Student: The target is a DUF4402 domain-containing protein from a marine sediment metagenome, possibly just one domain of it. Its sequence is: MSDKRELGERPSFPVASTAFAQLSFPNGATGATLIDTATLNINGVIEQIEIEISTFTDGAKTMTINIASAQNANLFNEGSLADATTHLKQALSFKNSADADFNPALVDGALTLTGTISGDPGASGGTVDVTIFYR

The binder is a nanobody, numbered sequentially along its chain, and starts as: QVQLVETGGGLVQAGGSLRLSCAASGNISSLNIMGWFRQAPGKQRELVAAILSNGYKIYADSVKGRFTISRDNTKGSVYLQMNSLKPEDTAVYYCAATSSPDHSHEFDYWGRGTQVTVSS

Predicted complex (target, then binder):
């Protein structure tokens, strides 16, 4: 029994390691519940960040996502991220820093993921799935 | 196991400035997020600003550019510099903190609050 894909005689490709965390925001979010945090453990260079935001009942609400290390509070920081969208953020892969969504970072240890929602997401609440791809 | 005490509130004219201070005592090395919340009569308590132990800062849109939060992790103190104050900034201001590293939906520790009154 083969686990090969339909393309199954392709050479193996190097794959990035991943780290994943989910943030949650309740119906009626206000005050402190506008913020959620999680810890991500990385040992390598961050190449891509995938931010999947659930559909909010109040689709006018947006997310701000920050990722910080002990040494850099703004390793990644983006606001006004719309719900019902997967936001794909690429590190500079060697063209120049002007074309990247964020600069590559070598990380050895814990990162703090912080999400801040702009207001009450409504009856369904909200979730944010963050996947970091690193080598 | 953490106690928070606010100081620095008072009466100030519109356009003026105040600096709020919050001293934490107890197991302060475990604190992840510290921040300031405010509640005006008849309104819900709202976030003003928060700061994580790693230095990341969060501000409510209504105070961006006017208020600055800062933190001394060694002392367990958090500060709110409030400039260009407006009458709508009148509220009781509360210092709050949480030690939760993940899913910090509620702040665990709250101070008693300090009154800020901004006169026209």

Where does it sit?

Tutor: On the target's strands and a neighbouring helix. The binder's CDR3 loop runs along target Asp36 to Thr39, its CDR2 loop lies over target Asn66, Ala68 and Thr114, and its framework covers target Gly31 and Ala32. Nothing here is measured, as all structures and outcomes are computed predictions.

Student: Call the best design so far the template. Its Asn54 rests on target Ala68, while Tyr56 lies against target Asn66 and Thr114 and hydrogen-bonds to Asn77. True or false: tyrosine in place of Asn54 with glutamine in place of Tyr56 would boost affinity.

Tutor: False; predicted affinity falls sharply. The variant has no reliable placement, so contacts cannot explain why. Crowding at 54 or losing the ring at 56 could be responsible.

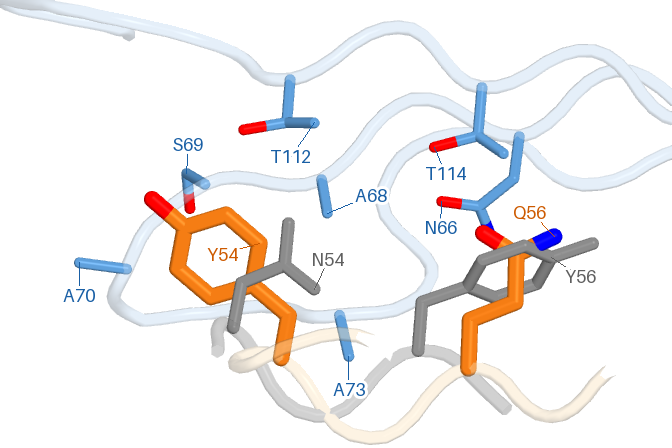
Tyrosine in place of Asn54 and glutamine in place of Tyr56 near target Asn66, Ala68 and Thr114, with old side chains gray, new ones orange and target residues blue. In every panel, a dashed line is a polar contact in that particular model; the discussion ignores those that don't recur across predictions.

Student: Binder His105 touches target Ser24 and Asp36. Does glycine in place of His105 give better affinity than the template has?

Tutor: No, poorer predicted affinity. Glycine only grazes the target, binder Asp102 leaves target Ala38, and binder His103 loses its backbone bond with target Thr37. In this version of the loop, histidine probably steadies its neighbours.

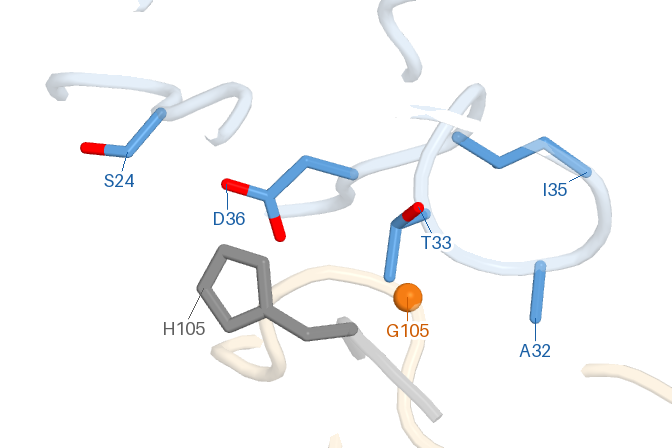
Glycine in place of His105, near target Ser24 and Asp36.

Student: Take threonine in place of Asn54, which touches target Ala68, and arginine in place of Pro101, whose backbone bonds to target Thr37. If these were the only differences, would binding remain the same?

Tutor: No, it is predicted to increase, and this becomes the template. Both contacts persist, while binder Asp102 loses its contact with target Ala38 and one bond to Thr39. The contacts don't explain the gain, and neither edit can be credited alone.

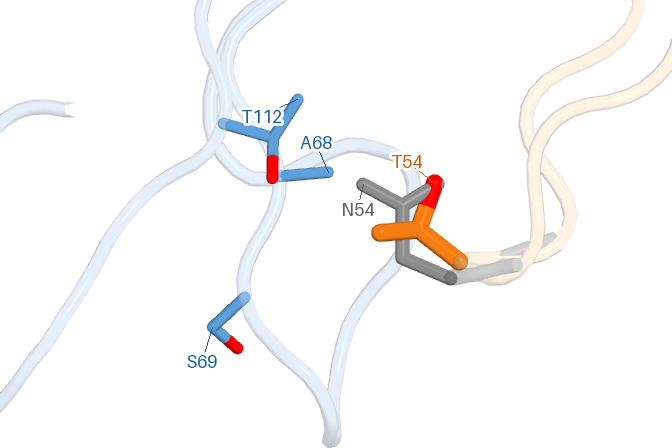
Threonine in place of Asn54, near target Ala68.

Student: Binder Leu52 leans on target Thr114, and binder Ser104 hydrogen-bonds to target Asp36 and Thr37. What is the net effect of alanine in place of Leu52 with aspartate in place of Ser104?

Tutor: A large predicted loss in binding, with no trustworthy pose. Aspartate would put a negative charge beside target Asp36, and alanine would shorten a hydrophobic contact. Either might do the damage.

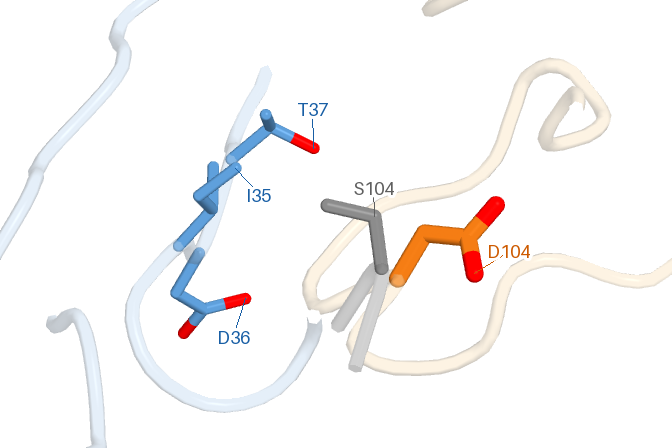
Aspartate in place of Ser104, near target Asp36 and Thr37.

Student: Binder His105 now bonds to the backbone of target Ser24 and Ile35 and touches Phe25, Thr33 and Asp36. Is the interaction likely to be reinforced by glycine in place of His105 here?

Tutor: No, the prediction is that it is undermined. Glycine merely brushes target Ala32 and Thr33, and this template apparently has nothing to make up for the missing side chain.

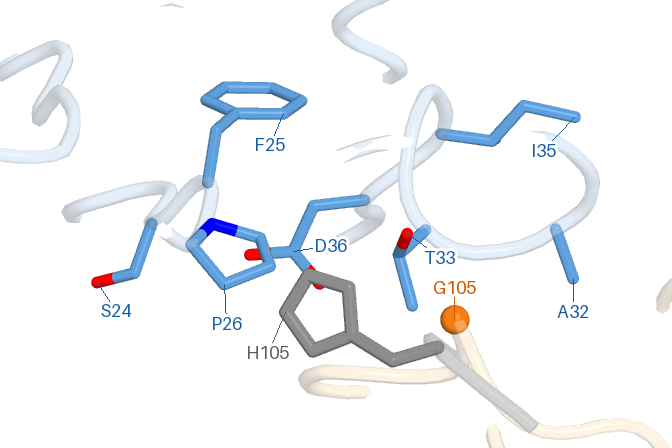
Glycine in place of His105, near target Ser24, Phe25 and Ile35.

Student: Classify this variant as affinity-enhancing, affinity-reducing or neutral: tyrosine in place of Thr54, phenylalanine in place of Arg101 and tyrosine in place of His105. The old residues meet target Ala68, Thr37 and the patch around Ser24, respectively.

Tutor: Strongly affinity-reducing, as modelled. Tyr54 spreads over target Ala68 to Ala70 and Thr112, but Phe101 loses the backbone bond. Tyr105 touches target Thr33 and Asp36 without histidine's hydrogen bonds, and binder His103 releases target Asp36. The lost CDR3 bonds may outweigh the extra packing.

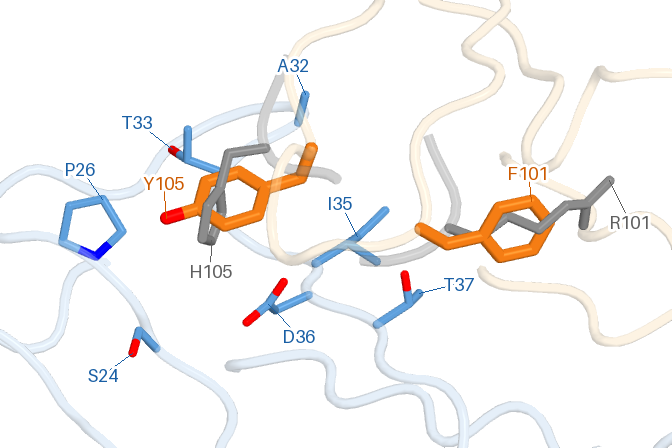
Tyrosine in place of His105 and phenylalanine in place of Arg101, near target Thr33, Asp36 and Thr37.

Student: Binder Arg101 and His105 have those same contacts, and Asp102 bonds to the backbone of target Thr39. True or false: tyrosine in place of Arg101, glutamine in place of Asp102 and tryptophan in place of His105 would boost affinity.

Tutor: False; computed affinity drops steeply, and the binder's position becomes uncertain. The loop may be unable to fit all three replacements against the target strand.

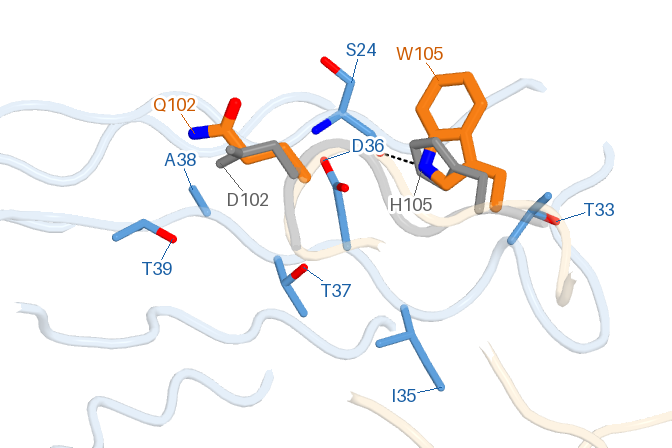
Tryptophan in place of His105 and glutamine in place of Asp102, near target Asp36 and Thr39.

Student: Does valine in place of Leu52, which rests on target Thr114, give better affinity than the template has?

Tutor: No, about equal predicted affinity, so the template stays. The shorter valine hardly reaches target Thr112 and Thr114, suggesting that snug packing here is not essential.

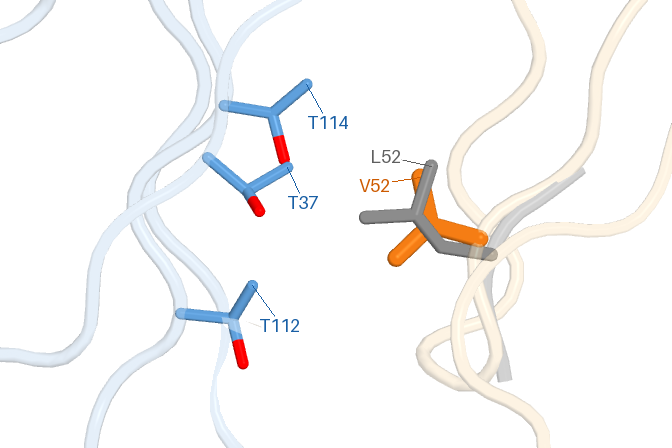
Valine in place of Leu52, near target Thr112 and Thr114.

Student: Binder Leu31 has no lasting target contact, while Ser104 bonds to target Asp36 and Thr37. With only isoleucine in place of Leu31 and threonine in place of Ser104, would binding remain the same?

Tutor: Yes, it is expected to stay about the same. Ile31 remains off the interface, Thr104 keeps serine's bonds, and binder His105 gains one to target Ser24. Threonine retains a hydroxyl, which probably makes it an easy substitute.

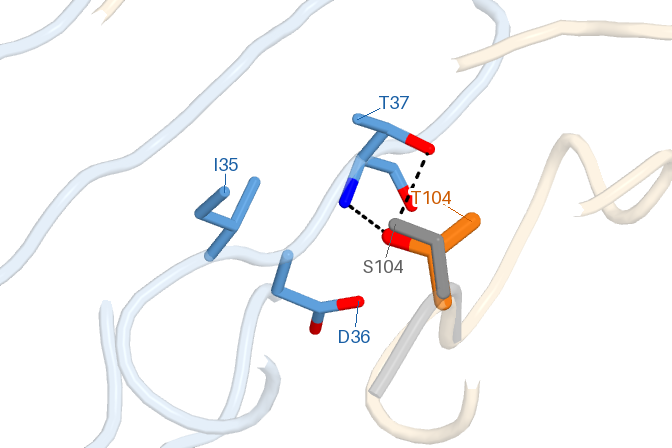
Threonine in place of Ser104, near target Asp36 and Thr37.

Student: What is the net effect of asparagine in place of Thr54, threonine in place of Ser104 and tyrosine in place of Glu106? Thr54 touches target Ala68, Ser104 holds target Asp36 and Thr37, and Glu106 has no steady partner.

Tutor: A net loss in predicted binding. Thr104 keeps its bonds, but Asn54 and Tyr106 only skim the target. Binder Ile58 gains contact with target Thr116, while binder His105 loses its bond to target Ile35. Since Thr104 appears tolerated, suspicion falls on the other edits.

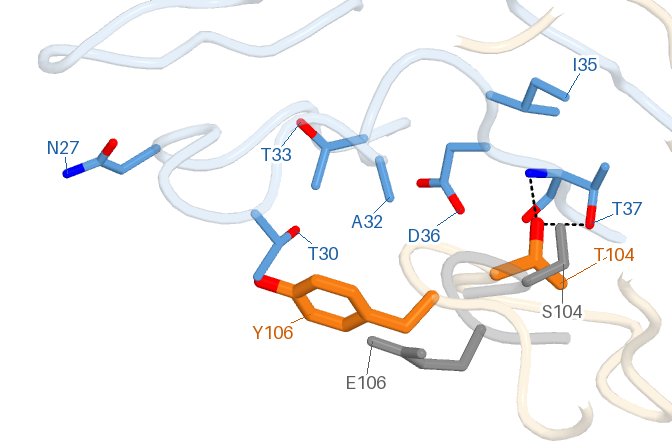
Threonine in place of Ser104 and tyrosine in place of Glu106, near target Thr30, Thr33 and Thr37.

Student: Is the interaction likely to be reinforced by glycine in place of Leu52 and serine in place of both Arg101 and Asp102? They currently meet target Thr114, Thr37 and Thr39, respectively.

Tutor: No, it is predicted to be badly undermined, and no dependable pose emerges. Shrinking three side chains may remove packing and loosen both loops, but their shares cannot be separated.

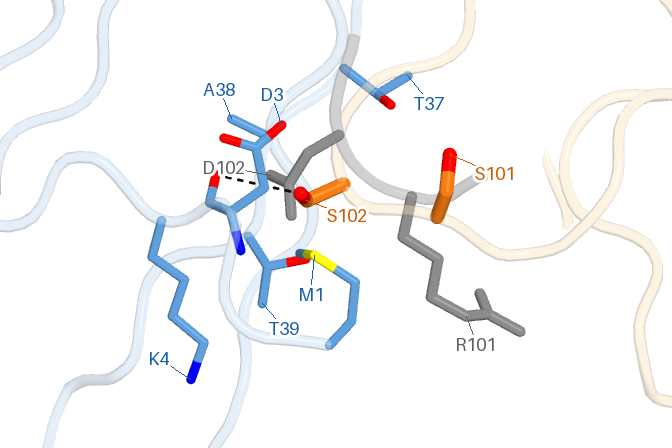
Serine in place of both Arg101 and Asp102, near target Thr37, Ala38 and Thr39.

Student: How would you classify leucine in place of Ser99, which makes no regular target contact, with threonine in place of Ser104, the partner of target Asp36 and Thr37?

Tutor: Neutral, by prediction. Leu99 finds no partner, Thr104 makes only glancing contact, and binder His105 loses its bond to target Ile35. Binder Asp102 regains target Ala38 and a bond to Thr39, perhaps offsetting those losses.

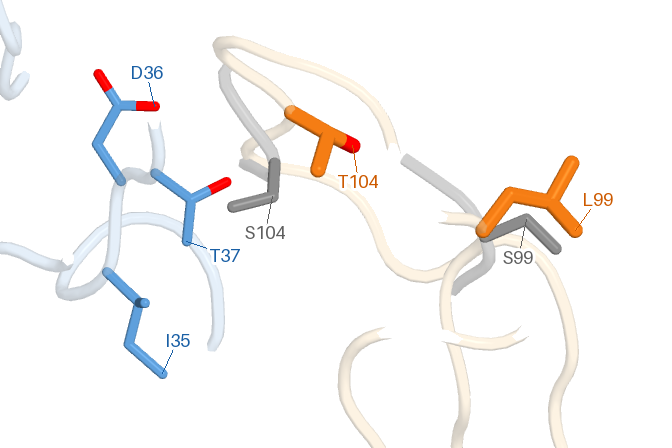
Threonine in place of Ser104 and leucine in place of Ser99, with target Ile35, Asp36 and Thr37.

Student: Binder Leu52 touches target Thr114, His103 bonds through its backbone to target Asp36 and Thr37, and Phe107 covers target Ala32. True or false: isoleucine in place of Leu52, leucine in place of His103 and histidine in place of Phe107 would boost affinity.

Tutor: False; predicted affinity stays level, though the binder shifts. Ile52 keeps its contact, Leu103 loses the bonds, and His107 and the framework leave target Gly31 and Ala32 uncovered. New contacts may compensate: binder Asn32, Leu47 and Thr54 reach target Thr37, Thr33 and Thr112, respectively.

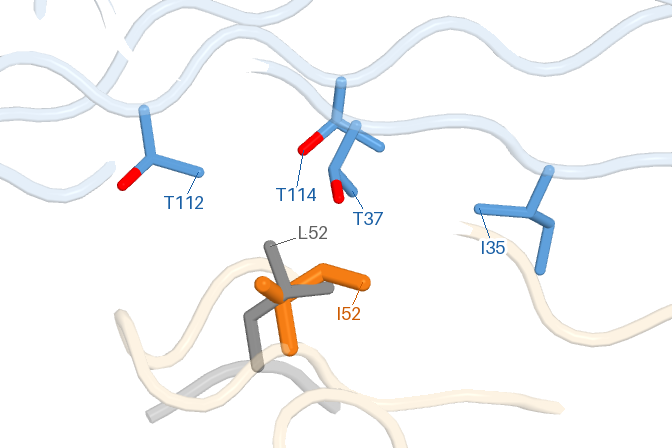
Isoleucine in place of Leu52, near target Thr112 and Thr114.

Student: Does the binder gain affinity from aspartate in place of Ser53, threonine in place of Ser104 and tryptophan in place of Phe107? Ser53 has no stable contact, Ser104 bonds to target Asp36 and Thr37, and Phe107 lies on target Ala32.

Tutor: Yes, predicted affinity is better, and this is the new template. Asp53 stays off the target, and Trp107 covers target Ala32. Thr104 packs against target Thr37 and bonds to Asp36 and the backbone of Ile35 and Thr37. Binder Asn32 gains a bond to target Thr37 as binder His103 loses one. The added methyl and larger ring may seat the loop better, though no edit is isolated.

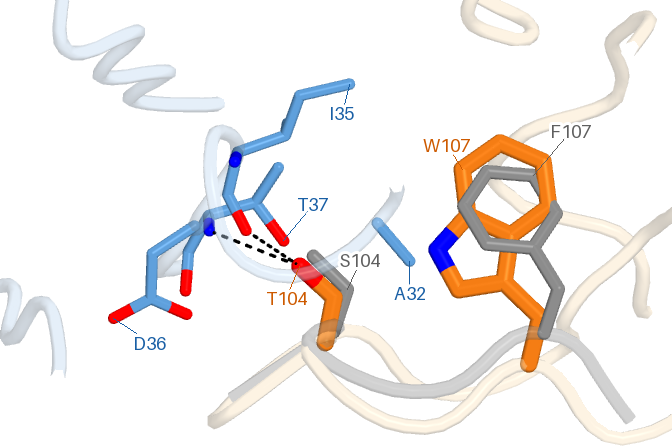
Threonine in place of Ser104 and tryptophan in place of Phe107, near target Ala32, Ile35 and Thr37.

Student: Here binder His105 bonds to the backbone of target Ser24 and touches Phe25, Thr33 and Asp36. If glycine in place of His105 were the only difference, would binding remain the same?

Tutor: No, modelled binding increases, and the variant becomes the template. Gly105 scarcely meets target Ala32 and Thr33, and binder Thr104 loses its bond to target Thr37, but binder Glu106 now settles on target Thr33. This edit hurts in two earlier templates, so context matters. Perhaps, with Thr104 and Trp107 present, the loop no longer needs histidine's support and benefits from glycine's flexibility.

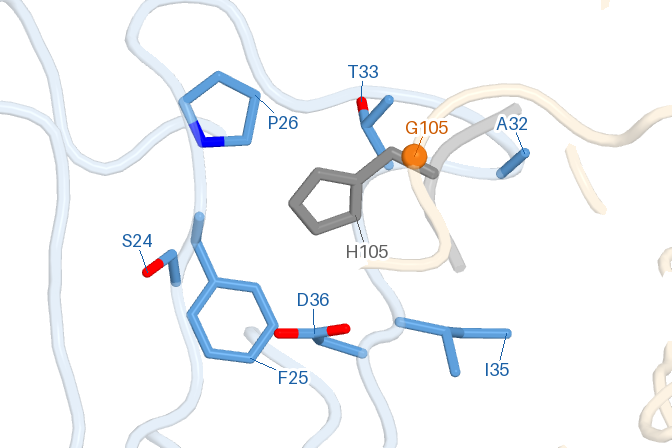
Glycine in place of His105, near target Ser24, Ala32 and Thr33.

Student: Binder Thr54 touches target Ala68, Tyr56 lies on target Asn66 and Thr114, and Arg101's backbone bonds to target Thr37. What is the net effect of aspartate in place of Thr54, serine in place of Tyr56 and leucine in place of Arg101?

Tutor: A large net loss in computed binding, without a credible pose. Both variants that remove Tyr56 fare badly, suggesting that its ring matters, although each carries other edits.

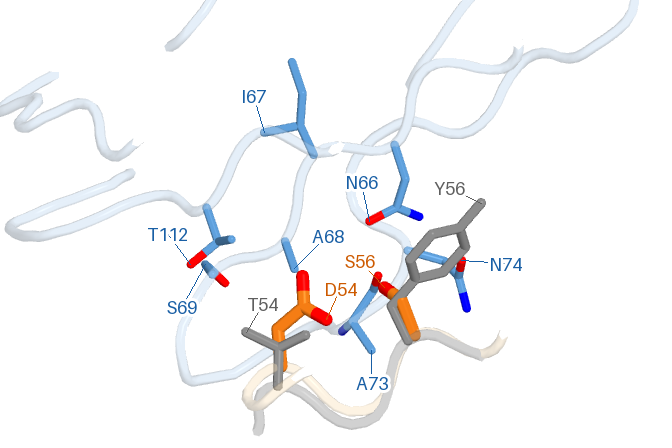
Serine in place of Tyr56 and aspartate in place of Thr54, laid onto the template's pose near target Asn66 and Ala68.

Student: Binder Leu52 rests on target Thr114, and Gly55 just grazes target Ala73. Is the interaction likely to be reinforced by isoleucine in place of Leu52 and leucine in place of Gly55?

Tutor: No, it is predicted to be left much as it is, so the template stands. Both new residues repeat the old contacts, while binder Thr104 stops packing against target Thr37. The added bulk at 55 seems to find little to grip.

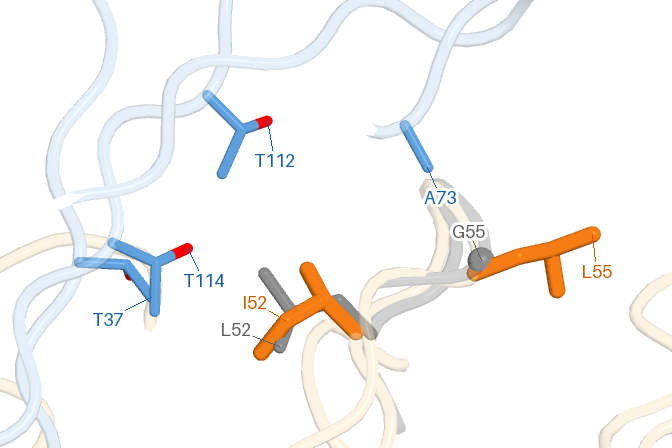
Isoleucine in place of Leu52 and leucine in place of Gly55, near target Ala73 and Thr114.

Student: Which design comes out best overall?

Tutor: The current template: QVQLVETGGGLVQAGGSLRLSCAASGNISSLNIMGWFRQAPGKQRELVAAILDTGYKIYADSVKGRFTISRDNTKGSVYLQMNSLKPEDTAVYYCAATSSRDHTGEWDYWGRGTQVTVSS

It carries Asp53, Thr54, Arg101, Thr104, Gly105 and Trp107. Its predicted binding is far better than the starting design's, and its interface is modelled with confidence.

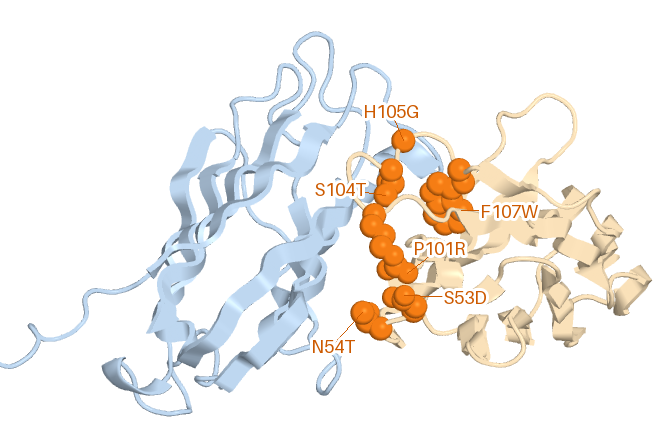
The final complex, with the target pale blue, the binder pale orange and side chains that differ from the start as orange spheres.

Student: So what does this target want from a binder?

Tutor: The predictions favor a CDR3 that hydrogen-bonds along target Ile35 to Thr37, largely through the backbone of binder positions 101, 103 and 104, helped by binder Asn32. A small hydroxyl side chain suits 104. Binder Phe37, Leu47 and an aromatic residue at 107 cover target Gly31 and Ala32, while binder Ile58 and Glu106 meet target Ile35 and Thr33. In CDR2, they favor a branched hydrophobic residue at 52, threonine at 54 and tyrosine at 56.

Glycine at 105 is favored only in the template carrying Asp53, Thr104 and Trp107; in the earlier ones, histidine does better. The predictions argue against aspartate at 104, tiny residues at 52, tyrosine at 54, removing Tyr56, and large aromatics at 101 and 105, though each of these warnings comes from combined edits.